The target was a carboxymuconolactone decarboxylase-like domain-containing protein from Actinomycetes.

Target sequence: MARIPYPEFAPDFDMPTPIYGSPHDATLLNVFRVLGHSPALLTAVANIGHTQLTQGELPDPDRELVILAAGRCFGADYVWAQHEQLAAEFGLRADQLTALRERRLTADCFDGPQRDLLAFVSAVAATARVEDALFQRVRERHGDRGVVEIIALTGVYFLVSRITTTLDVDIDSRELDSALSAAGHPQD

Starting minibinder: DVEKLIKELNEEFRKKGYGFTVEKEGFINKKGKRKAYIIFKLDKYPNVVLRMYVADYPLNPEFLRFLIEYYALRFLVLKRKVEEKLSQ

Co-folded model of the target and the binder:
């Protein structure tokens, strides 16, 4: 149960992007719902996420690797719950997801570049100090823009992890509960 | 052409066996902005819909394709959860 109530939204409030749902129905993710206590902050964070998803250079599987690795590093159950099944649809294999869940970041199910990316994210998440050889391999593969984007993505998920963990934000169920009701299958 | 895009995406979803269809809906809000919505609807449970705002007009077909494909994956996850619960 969230430690503070989710806010009421003004009837004319619009999310800046459709990606994270709407406060006027069951689709808005709870992390954005609770951020609605500060509507300007909510808008800014949603725009960052929109930019990362639509303008980022990372291929979909690599982006999900970064998000899930960061979530595990930060101990964020909300991030894991939100991305686990979606990551499968973006091309992560079941054995890779199992390895990430168990924090086996050097497992054989990851290739060399993936292991470098996971090590990079782990170092950024832990100390923000990355050993020179690893830094250069990630830079050579992803370029300067890619390095910035990987770091920023890790950082945004630190923000998300702190909000959702500190406030005990509920794992999202509103959309499923609404869908079950609409299908004529009452909850319980 | 947005209509052709929607037809293409629905054929793709049908070929992939996703079990839902997508429609586009437009309306003018209180501020006079012409807005586009995308509606995903389960084939088996047509009352189960996801209606989302996607863009103001004029529409960019390439961005719209991206967004519909992204939400199709999210809706597929939702569909699987619904079916899991209803099979109990």
């Amino acid at each position: 149960m969230a430690r503070i109530p989710y806010p009421e939204f003004a009837p004319d409030f619009d999310m800046p992007t459709p990606i994270y749902g709407s406060p006027h129905d069951a689709t808005l993710l709870n992390v954005f719902r609770v951020l609605g206590h500060s509507p300007a902050l909510l808008t800014a964070v949603a725009n960052i996420g929109h930019t990362q998803l639509t303008q980022g250079e990372l291929p979909d599987p690599d982006r999900e690797l970064v998000i899930l690795a960061a979530g595990r590093c930060f101990g964020a159950d909300y991030v894991w719950a939100q991305h686990e099944q979606l990551a499968a649809e973006f091309g992560l294999r079941a054995d890779q997801l199992t390895a990430l869940r168990e924090r086996r970041l050097t497992a054989d199910c990851f290739d060399g570049p993936q292991r470098d990316l996971l090590a990079f994210v782990s170092a950024v998440a832990a100390t923000a100090r990355v050993e020179d050889a690893l830094f250069q391999r990630v830079r050579e593969r992803h370029g300067d823009r890619g390095v910035v984007e990987i770091i920023a993505l890790t950082g945004v998920y630190f923000l998300v992890s702190r909000i959702t963990t500190t406030l005990d934000v509920d794992i999202d169920s509103r959309e499923l509960d609404s869908a079950l009701s609409a299908a004529g299958h009452p909850q319980d | 052409d947005v209509e052709k895009l929607i037809k293409e995406l629905n054929e793709e979803f049908r070929k992939k066996g996703y079990g839902f269809t997508v429609e586009k809906e437009g309306f003018i809000n209180k501020k006079g902005k012409r807005k586009a919505y995308i509606i995903f609807k389960l084939d088996k449970y047509p009352n189960v819909v996801l209606r989302m705002y996607v863009a103001d007009y004029p529409l960019n077909p390439e961005f719209l394709r991206f967004l519909i494909e992204y939400y199709a994956l999210r809706f597929l996850v939702l569909k699987r959860k619904v079916e899991e619960k209803l099979s109990q």

All structures and binding changes here came from a model's predictions for each variant, not from measurements.

Trial 1 was F66Y+L86S. Judged against the starting design, its predicted hold on the target was far looser, and it was discarded. In the binder's second helix, Phe66 had rested against target Leu53 and Thr54, and Leu86 against target Leu180 and His185. The variant could not be placed reliably. Either the added hydroxyl at 66 or the loss of nonpolar bulk at 86 could have been responsible.

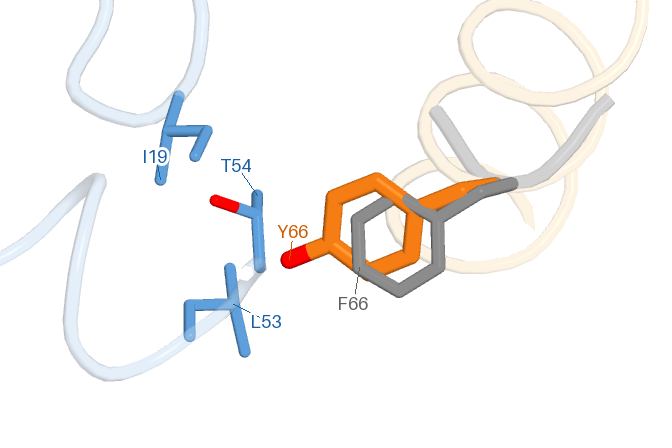
F66Y, laid onto the earlier design's pose, with the old side chain in gray, the new one in orange and target Ile19, Leu53 and Thr54 in blue. In every panel, a dashed line is a polar contact in that particular model; some don't hold up in repeat predictions, and the text doesn't count them.

In trial 2, the model indicated that K81F greatly weakened the interface, so lysine stayed. Binder Lys81, in helix 2, had leaned on target Leu176, and the variant had no dependable binding arrangement. Lysine can pack with its slender, flexible carbon chain, perhaps in a space unsuited to a rigid ring.

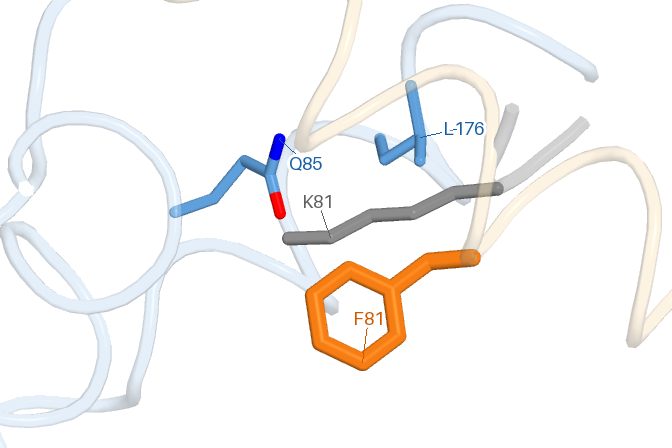
K81F with target Gln85 and Leu176.

With V82G in place for trial 3, the binder was expected to bind much more loosely, and the mutation was dropped. Val82 in helix 2 had touched target Leu180, but the variant's placement was uncertain. Glycine has no side chain to pack and tends to destabilize helices, so either effect may have mattered.

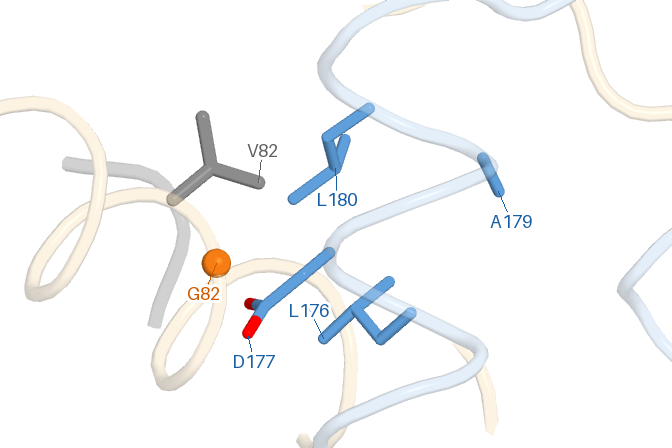
V82G with target Leu176, Asp177, Ala179 and Leu180.

Trial 4 introduced A55P, whose predicted hold was firmer than the starting design's, making it the working design. Ala55, in a binder loop, had no consistent partner, whereas proline settled against target Pro18. Binder Tyr53 and Lys81 gained contacts with target Ser22 and Gln85, respectively, while binder Tyr71 lost its hydrogen bond to the backbone of target Ile19. Proline plausibly helped by adding nonpolar contact and stiffening the loop.

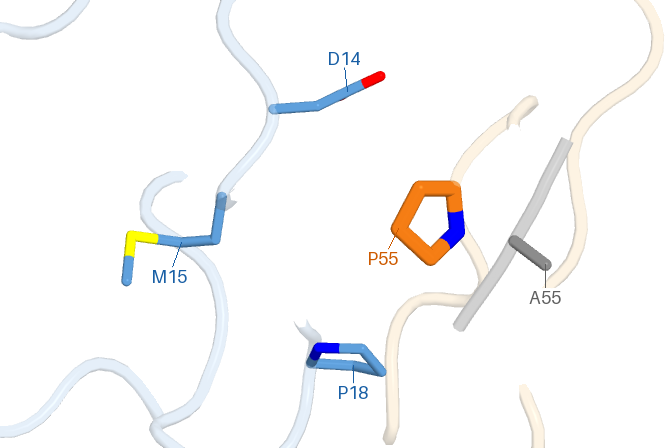
A55P with target Asp14, Met15 and Pro18, the old binder laid onto the new pose.

According to the model, Y53Q+V82R in trial 5 severely weakened the interface, and the pair was rejected. Tyr53, on the binder's third strand, had lain against target Ser22 and His24, and binder Val82 against target Leu180. No trustworthy complex emerged. Removing an aromatic ring and putting a charge beside leucine were both plausible costs, which this trial could not separate.

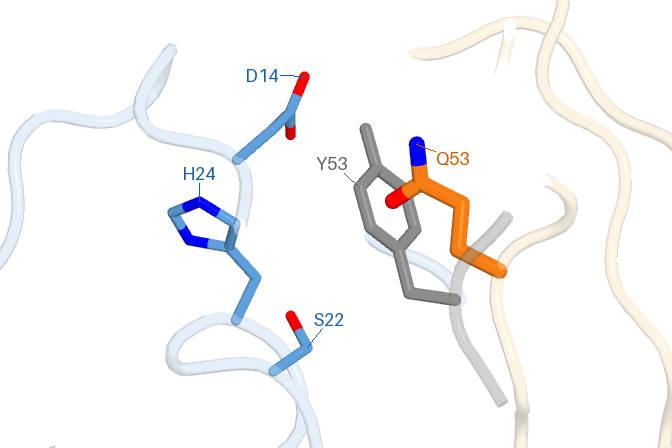
Y53Q with target Asp14, Ser22 and His24.

Carrying K31M+L86I in trial 6, the binder was predicted to bind about as before, and neither mutation was kept. Its loop position 31 made no lasting target contact as lysine or methionine. Binder Leu86 had by now only grazed target Ala183, and isoleucine met target His185 instead. Exchanging similar nonpolar side chains there appeared tolerable.

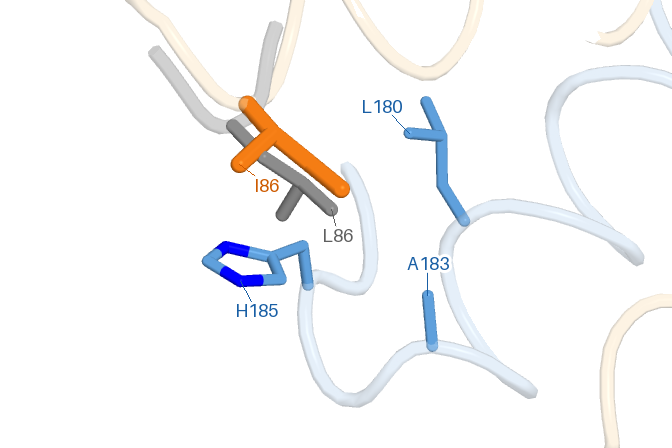
L86I with target Leu180, Ala183 and His185.

Trial 7, V48F+Y71Q, had a looser computed hold than the working design and was set aside. Val48, in a binder loop, had contacted target Ala179 and Ala183, but phenylalanine retained only Ala179. Tyr71 in helix 2 had covered target Pro18 and Ile19 and hydrogen-bonded to the backbone at Pro18 and Gly21, whereas glutamine merely brushed Pro18 and Ile19. Binder Met52 reached target Pro18, but contacts with target Ser22, Glu89 and Ala182 were lost elsewhere. Poorer packing at either mutated site could explain the decline.

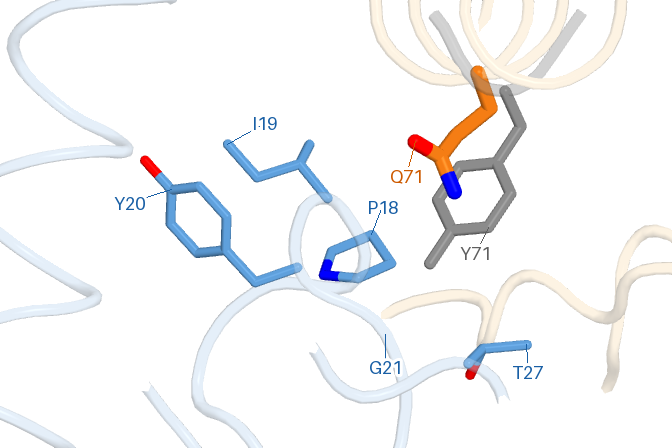
Y71Q with target Pro18, Ile19, Tyr20, Gly21 and Thr27.

For trial 8, the model found that P58F+F63H strengthened the interface, and both mutations joined the working design. Binder loop residue Pro58 had lacked a stable contact, but phenylalanine reached target Pro18 and His50. In helix 2, Phe63 had touched that same His50, while its histidine replacement had no regular partner. Binder Met52 picked up target Pro18, as binder Tyr53 left target Ser22 and binder Tyr71 lost its bond to target Gly21. The new ring seemed to take over the packing on His50, although neither mutation was tested alone.

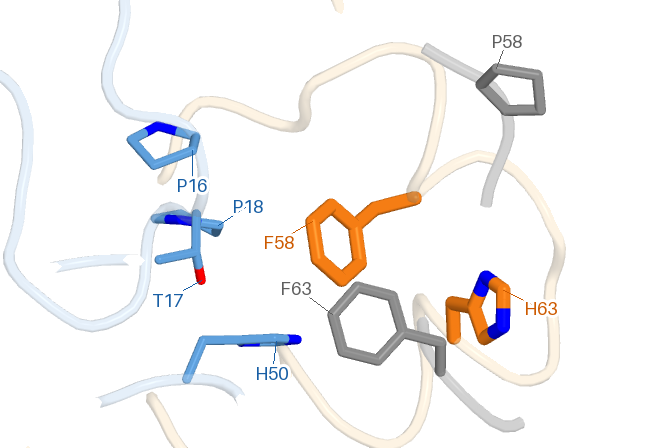
P58F+F63H with target Pro16, Thr17, Pro18 and His50, the old binder laid onto the new pose.

Once P55D+R74Y was introduced in trial 9, predicted binding became far looser, so the working design stood. Binder Pro55 had lightly touched target Met15 and Pro18, and aspartate held on to neither. Arg74 in helix 2 had formed a salt bridge with target Glu175 and hydrogen bonds to the target backbone at Ile19 and Thr27. Tyrosine replaced these with packing against target Leu86, and binder Tyr53 lost touch with target Asp14. Losing arginine's polar network was a likely cost, though losing proline may also have contributed.

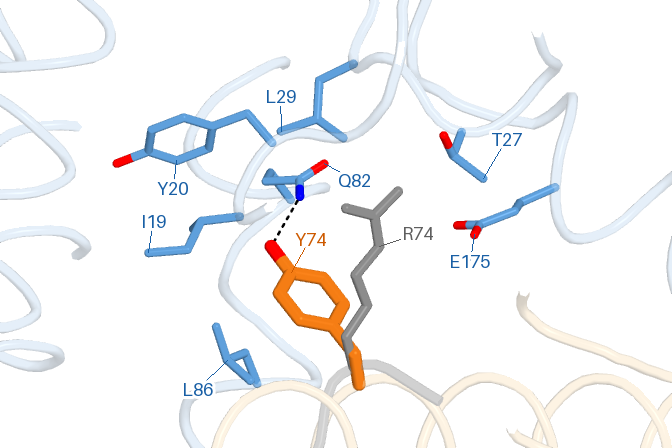
R74Y with target Ile19, Tyr20, Thr27, Leu29, Gln82, Leu86 and Glu175.

Trial 10 made F66K. Compared with the working design, its modelled grip was firmer, and it was carried forward. Like phenylalanine, lysine lay against target Leu53 and Thr54, but it also formed a salt bridge with target Asp60. Neighboring binder Leu67 gained contacts with target His50 and Thr54. A carbon chain with a charged tip apparently suited this mixed surface, despite the nearby positive charge of target Arg63.

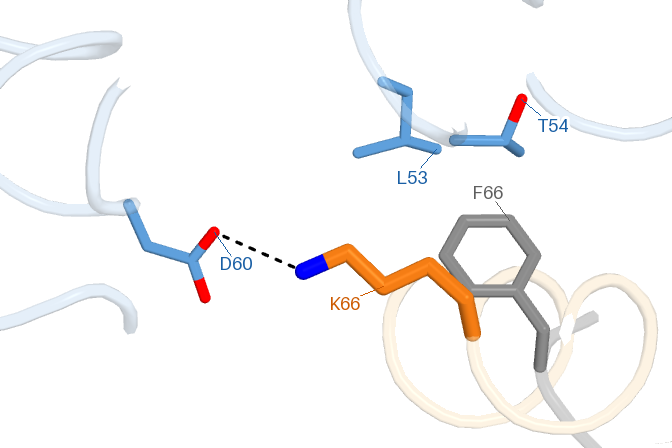
F66K with target Leu53, Thr54 and Asp60.

The model suggested that Y53F+L67V, in trial 11, left the interface about as strong, and the pair was not retained. Binder Tyr53 had both touched and hydrogen-bonded to target Asp14; phenylalanine, lacking the hydroxyl, kept only the packing. In helix 2, valine at 67 preserved leucine's contact with target Pro18 but traded target His50 and Thr54 for Ile19, while binder Tyr71 slipped off Pro18. These shifts may have been minor or may have offset one another.

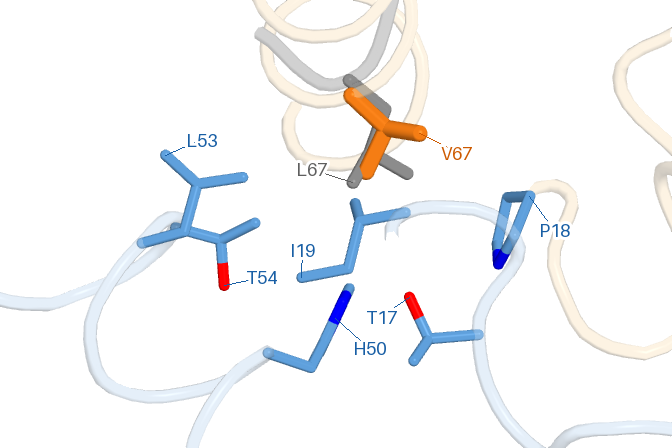
L67V with target Thr17, Pro18, Ile19, His50, Leu53 and Thr54.

With Y71I+L86Y in trial 12, the binder was expected to attach far more loosely, and the variant was discarded. Binder Tyr71 had sat against target Pro18 and Ile19, and binder Leu86 against target Leu180. The new complex was too uncertain for its contacts to explain the result. Isoleucine's branching near the backbone and tyrosine's bulk were both possible causes.

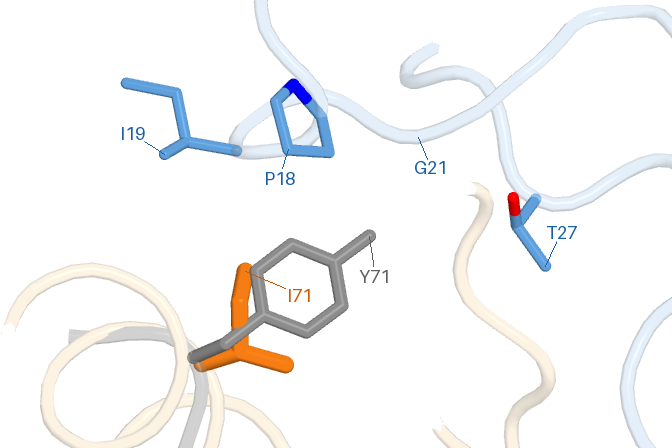
Y71I with target Pro18, Ile19, Gly21 and Thr27.

Trial 13 tested V48Y, whose predicted hold was looser than the working design's, so valine remained. Valine had spanned target Ala179, Ala182 and Ala183. Tyrosine lost Ala183, and binder Leu50 parted from target Glu175. Phenylalanine at 48 had also lost Ala183, suggesting that this alanine-rich helix face fitted a compact side chain better than a ring.

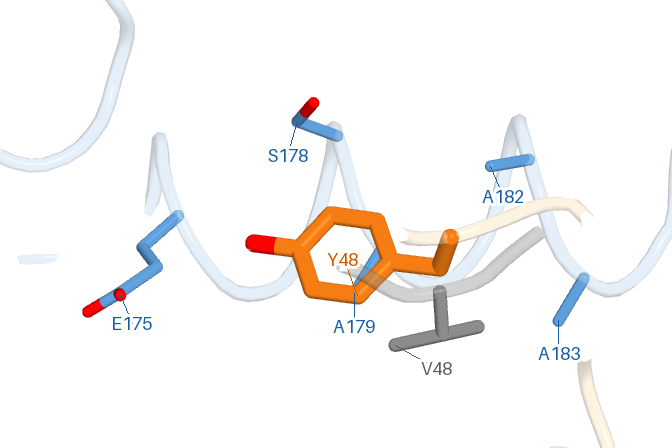
V48Y with target Glu175, Ser178, Ala179, Ala182 and Ala183.

In trial 14, L67F weakened the modelled interface and was rejected. Leucine had reached target Pro18, His50 and Thr54, but phenylalanine met only Pro18. Binder Pro55 and Lys81 gained packing, while binder Leu50 lost target Thr27 and Glu175, and binder Tyr53 lost target Asp14. Since valine had been tolerated at 67, the larger ring may have disturbed how the binder sat.

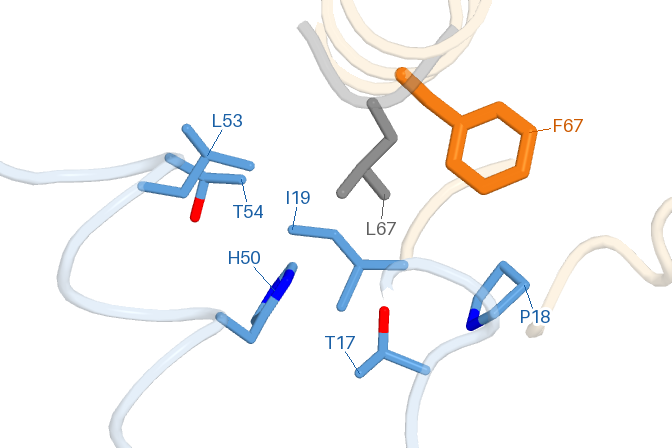
L67F with target Thr17, Pro18, Ile19, His50, Leu53 and Thr54.

Given L50M+Y71M in trial 15, the binder was predicted to bind more tightly, and both mutations were kept. Leu50 on strand 3 had pressed against target Thr27 and Glu175, which methionine only skimmed. At binder position 71, methionine preserved tyrosine's packing against target Pro18 and Ile19. A flexible nonpolar chain may have fitted that loop well, but the contacts did not explain the gain, and neither mutation was isolated.

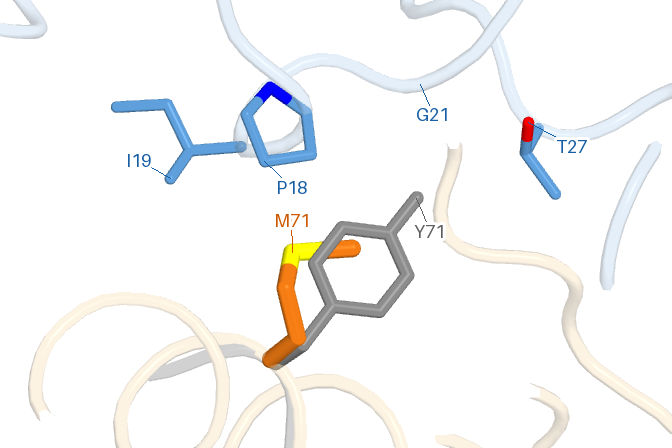
Y71M with target Pro18, Ile19, Gly21 and Thr27.

The best design overall came from trial 15 and carried L50M+A55P+P58F+F63H+F66K+Y71M. Its interface was confidently modelled, and its predicted binding was far better than at the start.

Final sequence: DVEKLIKELNEEFRKKGYGFTVEKEGFINKKGKRKAYIIFKLDKYPNVVMRMYVPDYFLNPEHLRKLIEYMALRFLVLKRKVEEKLSQ

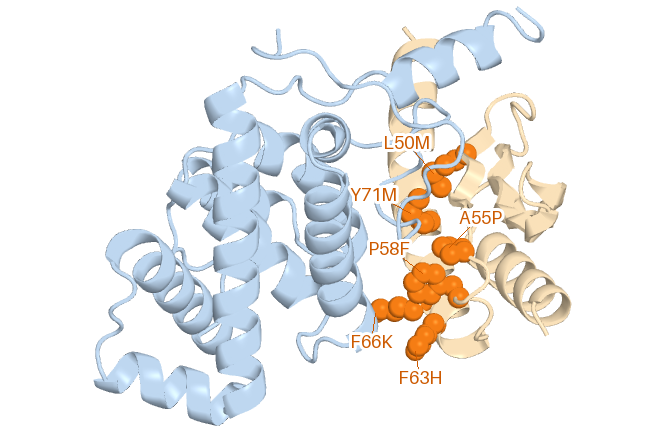
The whole final complex, with the target in pale blue, the binder in pale orange and the side chains that differ from the start as orange spheres.

Taken together, the predictions favored nonpolar cover over target Pro18, Ile19 and His50, supplied by binder Met52, Phe58, Leu67, Tyr70 and Met71, with proline at loop position 55. Along the target helix from Leu176 to Ala183, they favored aliphatic side chains, namely binder Val48, Leu78, Val82 and Leu86, together with the flexible Lys81. The preferred design also matched the target's acidic residues with positive charges: binder Lys66 with Asp60, Arg74 with Glu175, Arg80 with Glu89, Lys35 with Asp14 and Lys31 with Asp12. Of these, only Lys66 had its benefit isolated, and Lys31 had appeared replaceable earlier on.

The predictions argued against aromatic rings at binder positions 48, 67 and 81, and against glycine at 82. Paired mutations gave less certain warnings against replacing Arg74, and against glutamine or isoleucine at 71, arginine at 82, and serine or tyrosine at 86. In the model, this target rewarded a binder that covered its proline-containing loop, met its alanine-rich helix with compact nonpolar side chains, and reached its acidic groups with long, positively charged ones.